# Editing a minibinder against a DUF2240 family protein

A phenylalanine on one target helix meets a tryptophan, an isoleucine and a leucine from the starting binder. It belongs to a hydrophobic patch, bordered by charged residues, on a DUF2240 family protein from Thermoplasmata.

Target sequence: MEAEARRIIASVFKKSGKKKLSSSDFFLILSMDLGWFPPAEAKKFVKWAEENNLLKKDEEDILIPTFDIKTIDIPIDFQPSMKKWKTERKPLRERILEYIEKNSNIEDIDERIKEIMEDKKIFFEVAALFVGINLNLDMGRFFSEVEQFILHEEVEGYG

Starting minibinder, 92 residues: SRRRRRIRKEARRRVREIIKSNPELFEELKQLLVQFGFSDDRVAKVIASVEDDDDDDDDDDVILIQNLVLLILIKHFYKNPGLWKEIIALLQ

Folding the sequences together gives this model.
């Protein structure tokens, strides 16, 4: 895991040609230029790298590697294992369900969501937003992710 | 299967009624589809499936549109509690 992280970091800095990068430039290179990470996963990677002393951040939100990137051997066909970095985040439906359960005293939230989902033939994630709002919870944090989920289902799931 | 088909027809009717009553939601739906890379032809086909009551290939399109319209309603009326009743009615 650390060896792969060193290759990822070195790839970003070699791609930029710079010794220092702002956090936003680092995220952009990971997500757009290299195409390895969605922006949310890029933020998680940087946080992990800081916690493991592979990156350091100065007062101006500038990222600097803690090792000499020139010494890192990067194979021509190198790509990070997206499974390692994506599995750090639970599925959207689990995150919504856990949020509602933590912030309410009502049992059987999962069953209530499933009843609405099946009765109205809507996605679990959308039904969960409805349940959370009816419990007066702040559900706005999930809106963008649910939107992307619905649109992803249309692109991949047709009969 | 008859119950599910009836529920889908009722959901489609509710979506059309909500769109007719809230034309700004309809424009937001169009913009969202374009933003996510749907071609103009595909957007037109999806919109037509909402407006036309006699669509033969409607199950997947209806489910997509119902979820998108509901999400847009939730986002739009989340700040306006007085309009929450329309969302509740869609889910009743």
């Amino acid at each position: 895991m650390e060896a792969e992280a060193r290759r990822i970091i070195a790839s970003v800095f070699k791609k930029s040609g710079k010794k220092k990068l702002s956090s936003s430039d680092f995220f952009l290179i990971l997500s757009m230029d290299l195409g390895w990470f969605p922006p949310a996963e890029a933020k998680k990677f940087v946080k992990w790298a800081e916690e493991n002393n592979l990156l350091k951040k100065d007062e101006e939100d500038i990222l600097i590697p803690t090792f000499d990137i020139k010494t890192i051997d990067i194979p021509i066909d190198f790509q990070p294992s997206m499974k390692k970095w994506k599995t750090e985040r639970k599925p959207l439906r689990e995150r919504i369900l856990e949020y509602i359960e933590k912030n309410s005293n009502i049992e059987d939230i999962d069953e209530r969501i499933k009843e609405i989902m099946e009765d109205k033939k809507i996605f679990f994630e959308v039904a969960a937003l409805f349940v959370g709002i009816n419990l007066n919870l702040d559900m706005g944090r999930f809106f963008s992710e649910v939107e992307q989920f619905i649109l992803h289902e249309e692109v991949e799931g047709y009969g | 299967s008859r119950r599910r088909r009836r529920i889908r027809k009722e959901a489609r009717r509710r979506v059309r009624e909500i769109i007719k009553s809230n034309p700004e939601l309809f424009e937001e739906l169009k913009q969202l589809l374009v933003q996510f890379g749907f071609s103009d032809d595909r957007v037109a086909k999806v919109i037509a499936s909402v407006e036309d009551d006699d669509d033969d290939d409607d199950d997947d399109d209806v489910i997509l549109i119902q979820n998108l319209v509901l999400l847009i309603l939730i986002k739009h009326f989340y700040k306006n509690p007085g309009l929450w009743k329309e969302i509740i009615a869609l889910l009743q």

That phenylalanine, Phe130, faces binder helix 5. Helix 4 covers target Ile122, Phe143 and Ile150, while helices 1 and 2 reach the edges. Every gain, loss or tie described here is a computational estimate, as is every structure, and none is measured. Each round edits the running best, initially the starting design.

## Round 1: Y78R and I87V

Binder Tyr78 rests on target Ile133 and Phe143, and binder Ile87 grazes Phe130. What happens with arginine and valine? The pair comes out far behind in the prediction. No reliable pose emerges, and neither edit can be blamed individually.

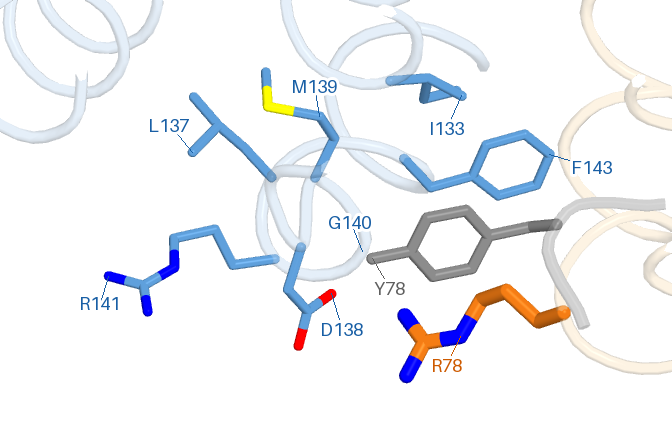
Y78R near target Ile133 and Phe143, with the old side chain gray, the new one orange and target residues blue. In every panel, a dashed line is a polar contact in that particular model; the text counts only contacts that most of the models share.

## Round 2: I63M and L71E

How do methionine and glutamate fare where binder Ile63 brushes target Lys121 and Phe123, and binder Leu71 meets Val146, Glu147 and Ile150? They come out behind, with the binder's placement uncertain. A negative charge may sit poorly among hydrophobic groups and beside Glu147.

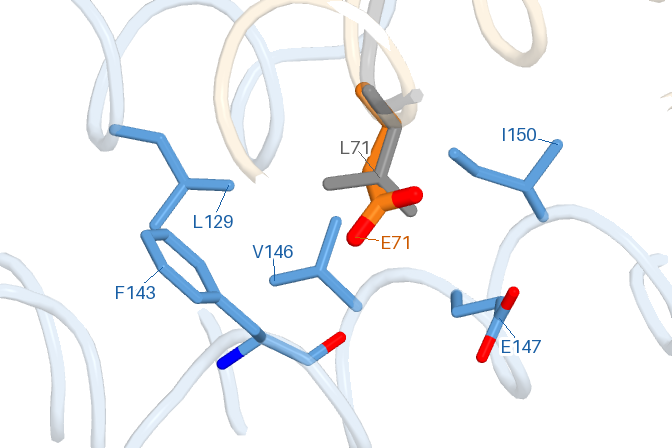
L71E with target Val146, Glu147 and Ile150.

## Round 3: I7F and L64I

Binder Ile7 touches target Asp119 and Lys120, and binder Leu64 touches Ile150. What do an added ring and a shifted branch bring? The prediction puts them behind. Both preserve hydrophobicity, so shape may matter, but there is no dependable pose to check.

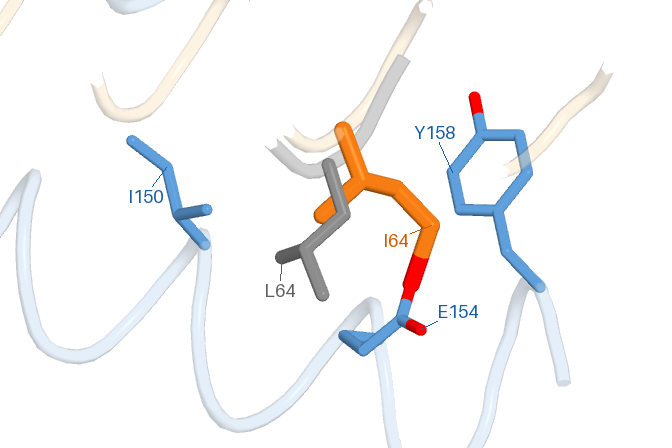
L64I with target Ile150, Glu154 and Tyr158.

## Round 4: F36I and L64N

What if binder Phe36, against target Leu151, becomes isoleucine while binder Leu64, against Ile150, becomes asparagine? This variant comes out far behind and lacks a convincing pose. Shrinking one side chain and making the other polar plausibly erodes the hydrophobic cover.

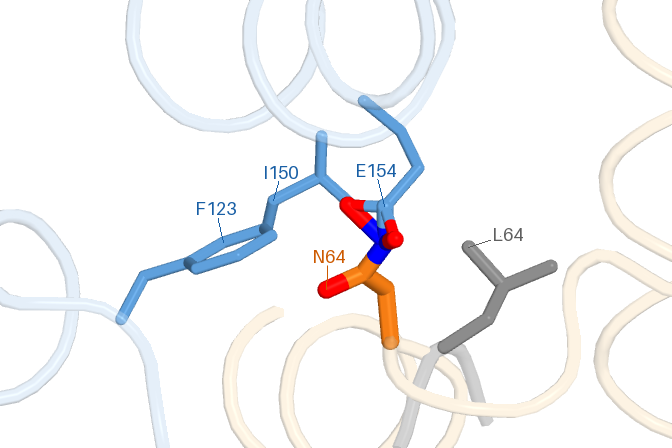
L64N with target Phe123, Ile150 and Glu154.

## Round 5: R4N and L70F

Binder Arg4 lies against the similarly charged target Lys121, and binder Leu70 contacts Ile122 and Val126. How does removing the charge and adding a ring work out? The design falls behind in the prediction. Its contacts are unresolved, though crowding could outweigh any relief from repulsion.

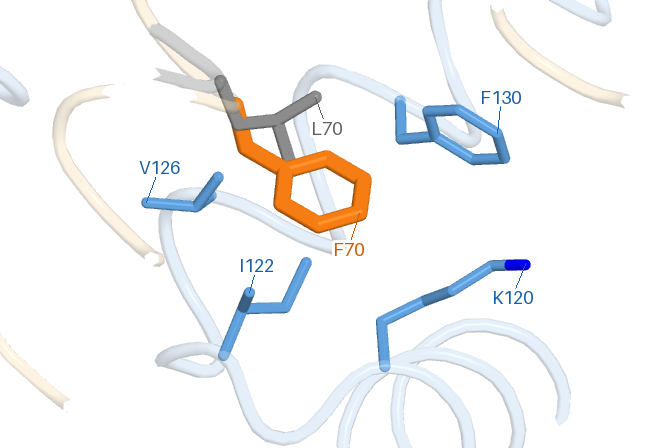
L70F with target Ile122, Val126 and Phe130.

## Round 6: L90K

Binder Leu90 only skims target Lys120. Does a lysine here matter? It comes out behind, without a trustworthy pose. Repulsion between the lysines is one possible cause, and poorer packing within the binder is another.

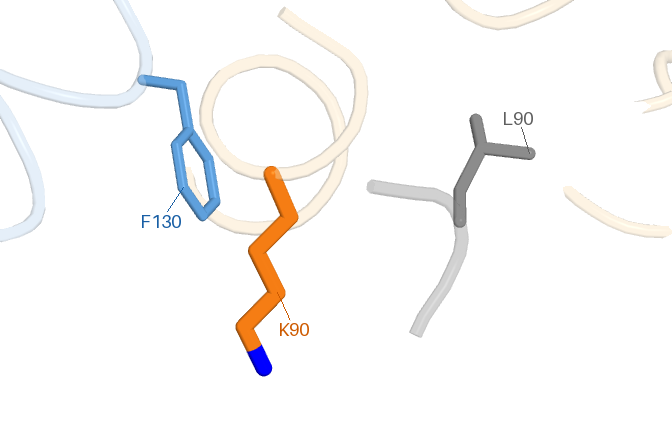
L90K near target Phe130, with the variant laid onto the earlier design's pose.

## Round 7: L68Y and L71I

Binder Leu68 covers target Ile150 and Leu151, while binder Leu71 meets Val146, Glu147 and Ile150. How do tyrosine and isoleucine compare? The prediction leaves them far behind. No clear placement results, but this stretch may depend on leucine's particular shape.

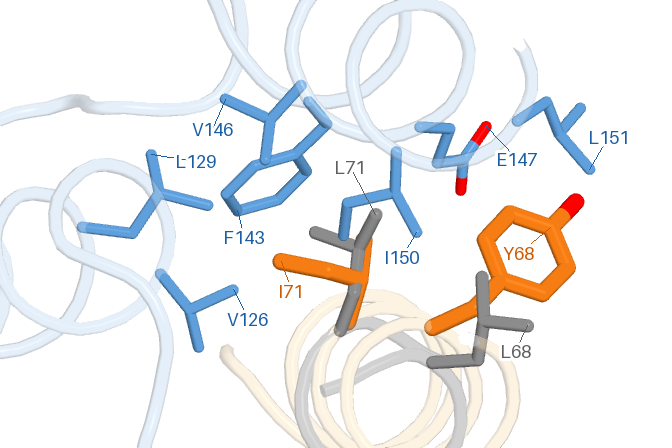
L68Y and L71I with target Val146, Glu147, Ile150 and Leu151.

## Round 8: N67M and L91F

Binder Asn67 hydrogen-bonds to the backbone of target Phe123, amid Ile122, Val126 and Ile150. Binder Leu91 touches target Phe130 and bonds to Lys120 through its own backbone. What follows from methionine and phenylalanine? The variant comes out far behind, its pose uncertain. Methionine cannot reproduce the amide's hydrogen bonding, a plausible cost, though the ring may contribute too.

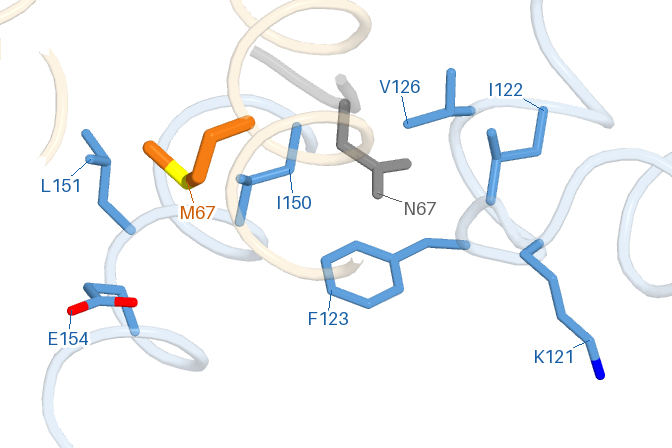
N67M near target Ile122 and Phe123, with the variant laid onto the earlier design's pose.

## Round 9: L64H

What does histidine alone do where binder Leu64 leans on target Ile150? It comes out behind in the prediction. The new contacts cannot be read reliably, but a polar ring is probably a poorer partner for isoleucine.

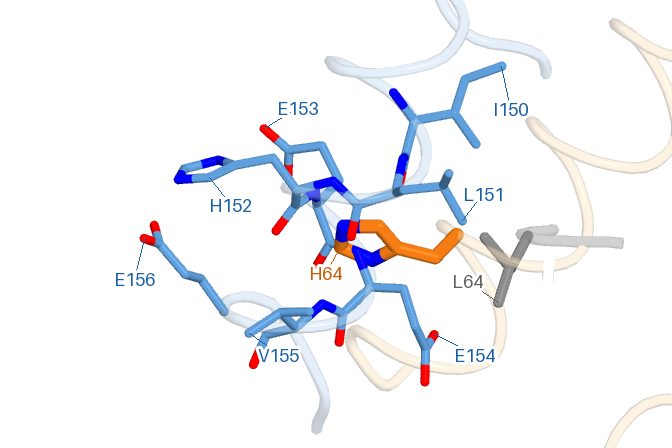
L64H near target Ile150 and Glu154, with the variant laid onto the earlier design's pose.

## Round 10: F38I and L70F

Binder Phe38, in a loop, has no lasting target contact, whereas binder Leu70 sits on Ile122 and Val126. What if the first loses a ring and the second gains one? The result lands behind, with no settled pose. Both designs containing L70F trail, which suggests limited room without isolating that edit.

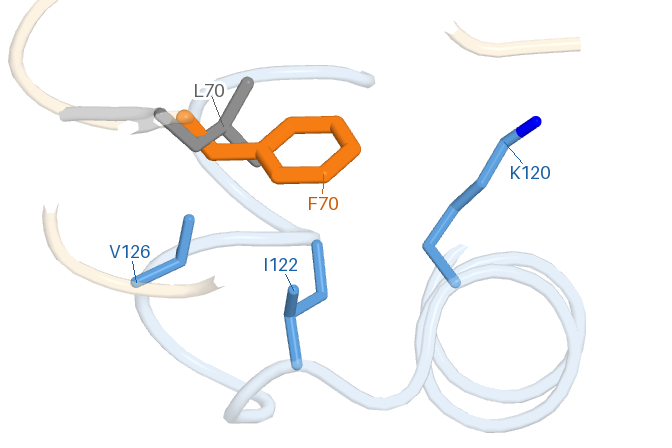
L70F with target Lys120, Ile122 and Val126.

## Round 11: L64A and L91Y

Binder Leu64 touches target Ile150, and binder Leu91 engages Phe130 and Lys120. How do a small alanine and a large tyrosine fare? They come out far behind, yielding no credible pose. Lost packing, crowding or both could be responsible. The starting design remains the running best.

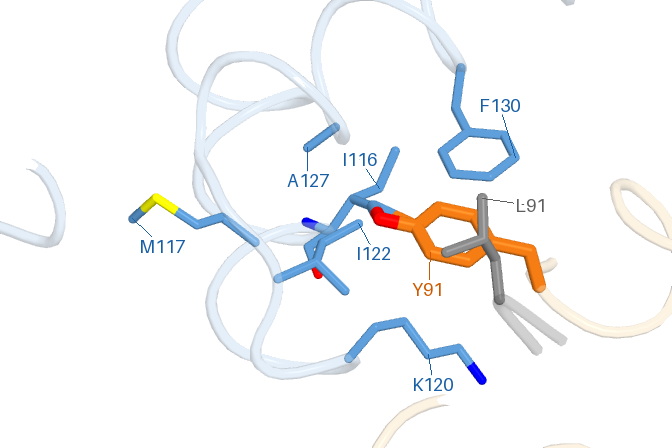
L91Y with target Lys120, Ile122 and Phe130.

## Round 12: F38Y and I88V

Binder Phe38 has no steady partner on the target, while binder Ile88 rests on Phe130. What comes of adding a hydroxyl and trimming a carbon? This pair comes out far ahead in the prediction and becomes the running best.

Tyr38 grazes target Leu151 and Glu154, and Val88 keeps the Phe130 contact. Around target Lys120, binder Arg8 gains a contact, the like-charge approach of Arg14 disappears, and Gln66 and Leu91 lose hydrogen bonds. Binder Glu28 also nears target Glu147. These mixed changes do not readily explain so large a gain, and neither edit earns sole credit.

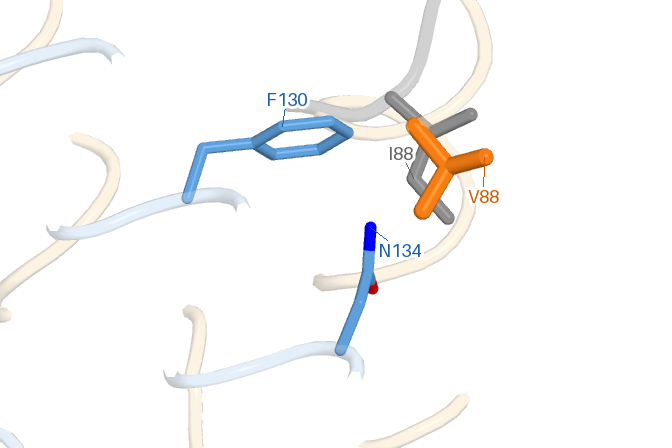
I88V with target Phe130 and Asn134.

## Round 13: Q66F

Binder Gln66 now only brushes target Ile122. What does phenylalanine make of this position? It comes out ahead and is carried forward. The ring settles against Ile122, probably a better hydrophobic match. Binder Ile7 and Ala11 also gain contact with target Lys120, although binder Asn67 loses Val126 and Ile150.

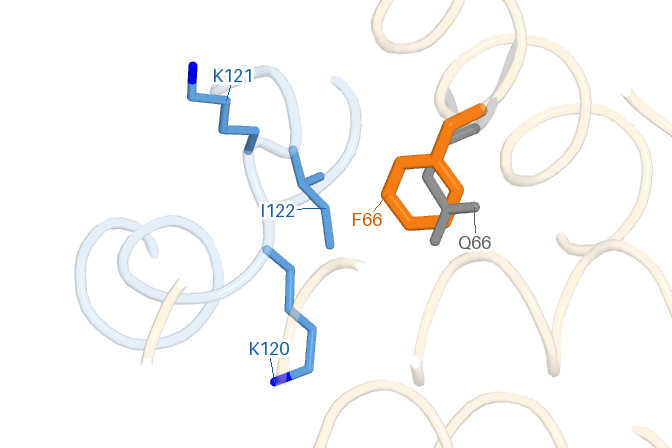
Q66F with target Lys120, Lys121 and Ile122.

## Round 14: A11S and F36L

How do serine and leucine serve where binder Ala11 meets target Lys120, and binder Phe36 spans Leu151 and His152? The prediction places them behind the running best. Ser11 keeps its contact, but Leu36 retains only Leu151, and binder Leu71 loses target Ile150. Thinner packing at this end may explain the decline.

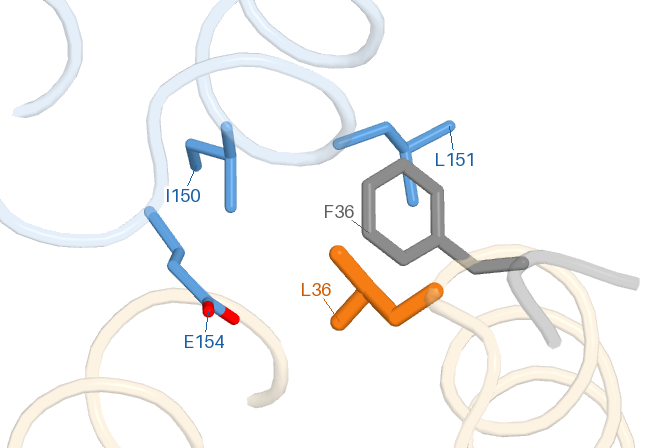
F36L near target Ile150 and Leu151, with the old binder laid onto the new pose.

## Round 15: D57P and Y78R

Binder Asp57 is a loop residue without steady target contact, and binder Tyr78 lies on Ile133 and Phe143. What happens with proline and arginine? They come out ahead in the prediction, and both join the running best.

Arg78 keeps both contacts, presumably through its long carbon chain. Binder Arg8 and Arg12 gain hydrogen bonds to the backbones of target Asp119 and Lys120, respectively. Pro57 still has no steady partner but may stiffen its loop. Y78R also appears in round 1, so its companion edit or the surrounding sequence seems to matter.

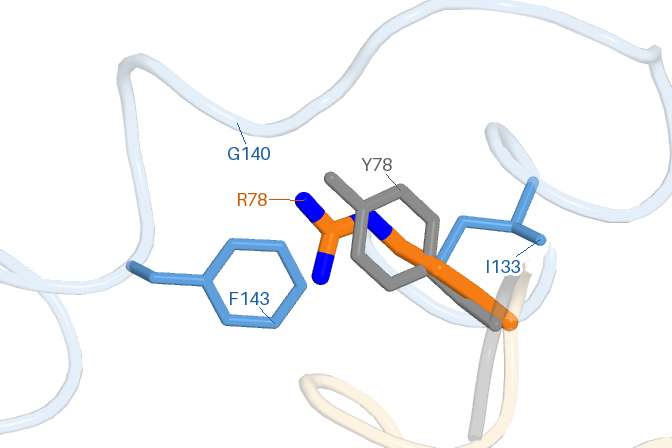
Y78R with target Ile133, Gly140 and Phe143.

## Round 16: I74F

Binder Ile74 touches target Phe143. How does a larger, aromatic side chain do? It comes out far behind. Phe74 additionally reaches target Val126, Leu129, Phe130 and Ile133, yet binder Asn67 loses its hydrogen bond to the Lys121 backbone, and binder Arg78 leaves Ile133. The ring may win its contacts by displacing its neighbours.

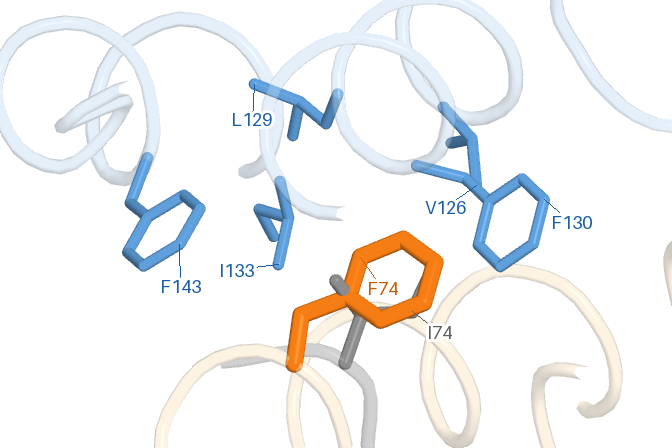
I74F with target Val126, Leu129, Phe130, Ile133 and Phe143.

## Round 17: L32R and I74F

Binder Leu32 lies against target Glu147 and Leu151, and binder Ile74 against Phe143. What if arginine accompanies the ring? The combination comes out behind the running best. Arg32 forms a salt bridge with Glu147 but gives up Leu151, while binder Lys75 loses its own bridge to Glu147. Phe74 again spreads across the patch. The design appears to trade one charge pair for another while keeping an awkward bulk.

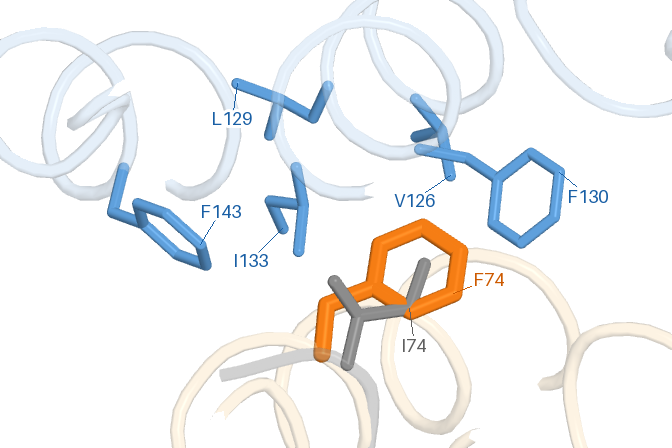
I74F near target Phe130, Ile133 and Phe143, with the old binder laid onto the new pose.

## Round 18: D55V

Binder Asp55 sits in a loop with no consistent target contact. Does valine make a difference? In the prediction, it comes out behind. Val55 has no steady partner either. Elsewhere, binder Arg78 loses target Ile133 and Phe143, while binder Ile74, Phe77 and Leu91 gain contacts. Nothing at the edited position explains the result directly.

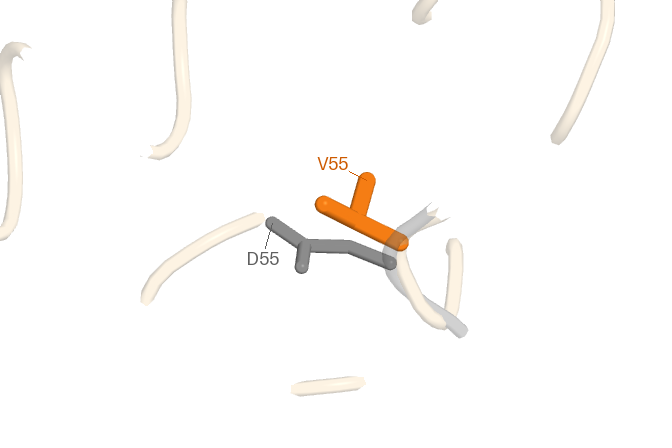
D55V, with no target residue close enough to be drawn.

## The overall best design

The design from round 15 is the overall best, far ahead of the start and with a confidently predicted interface. It carries F38Y, D57P, Q66F, Y78R and I88V.

Final sequence: SRRRRRIRKEARRRVREIIKSNPELFEELKQLLVQFGYSDDRVAKVIASVEDDDDDPDDDDVILIFNLVLLILIKHFRKNPGLWKEIVALLQ

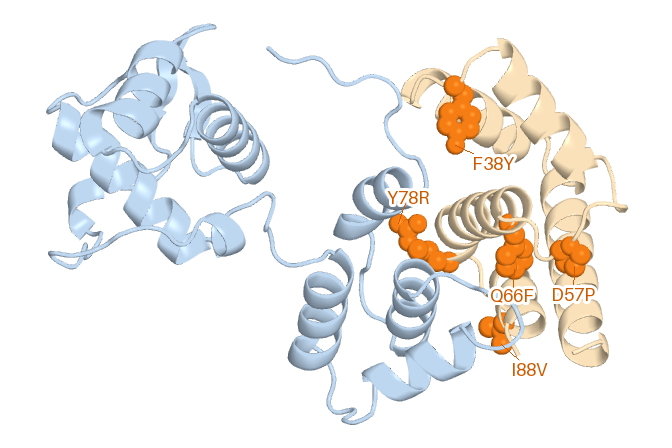
The whole final complex, with the target pale blue, the binder pale orange and side chains that differ from the start as orange spheres.

## What this target wants from a binder

The predictions favor an aliphatic face on binder helix 4: leucines at 64, 68 and 71 around target Ile150, Leu70 against Ile122 and Val126, and Ile74 against Phe143. Beside them, binder Phe66 adds a ring on Ile122, the only improvement traced to a single edit. On helix 5, Trp84, Ile87, Val88 and Leu91 surround target Phe130, while aromatic binder residues 36 and 38 cover Leu151.

The favored polar groups have specific modelled partners. Binder Asn67 bonds to the backbones of target Lys121 and Phe123, binder Lys75 pairs with Glu147, and the helix 1 arginines engage Asp119 and Lys120. Binder position 78 suits a side chain long enough to span Ile133 and Phe143.

The predictions argue against phenylalanine at binder position 74, histidine at 64, lysine at 90 and valine at 55. Paired edits give more tentative warnings against other replacements at 64, rings at 68, 70 or 91, smaller residues at 36, and replacing Asn67 or Leu71. Added bulk can reach more of this target and still lower the predicted quality of the fit.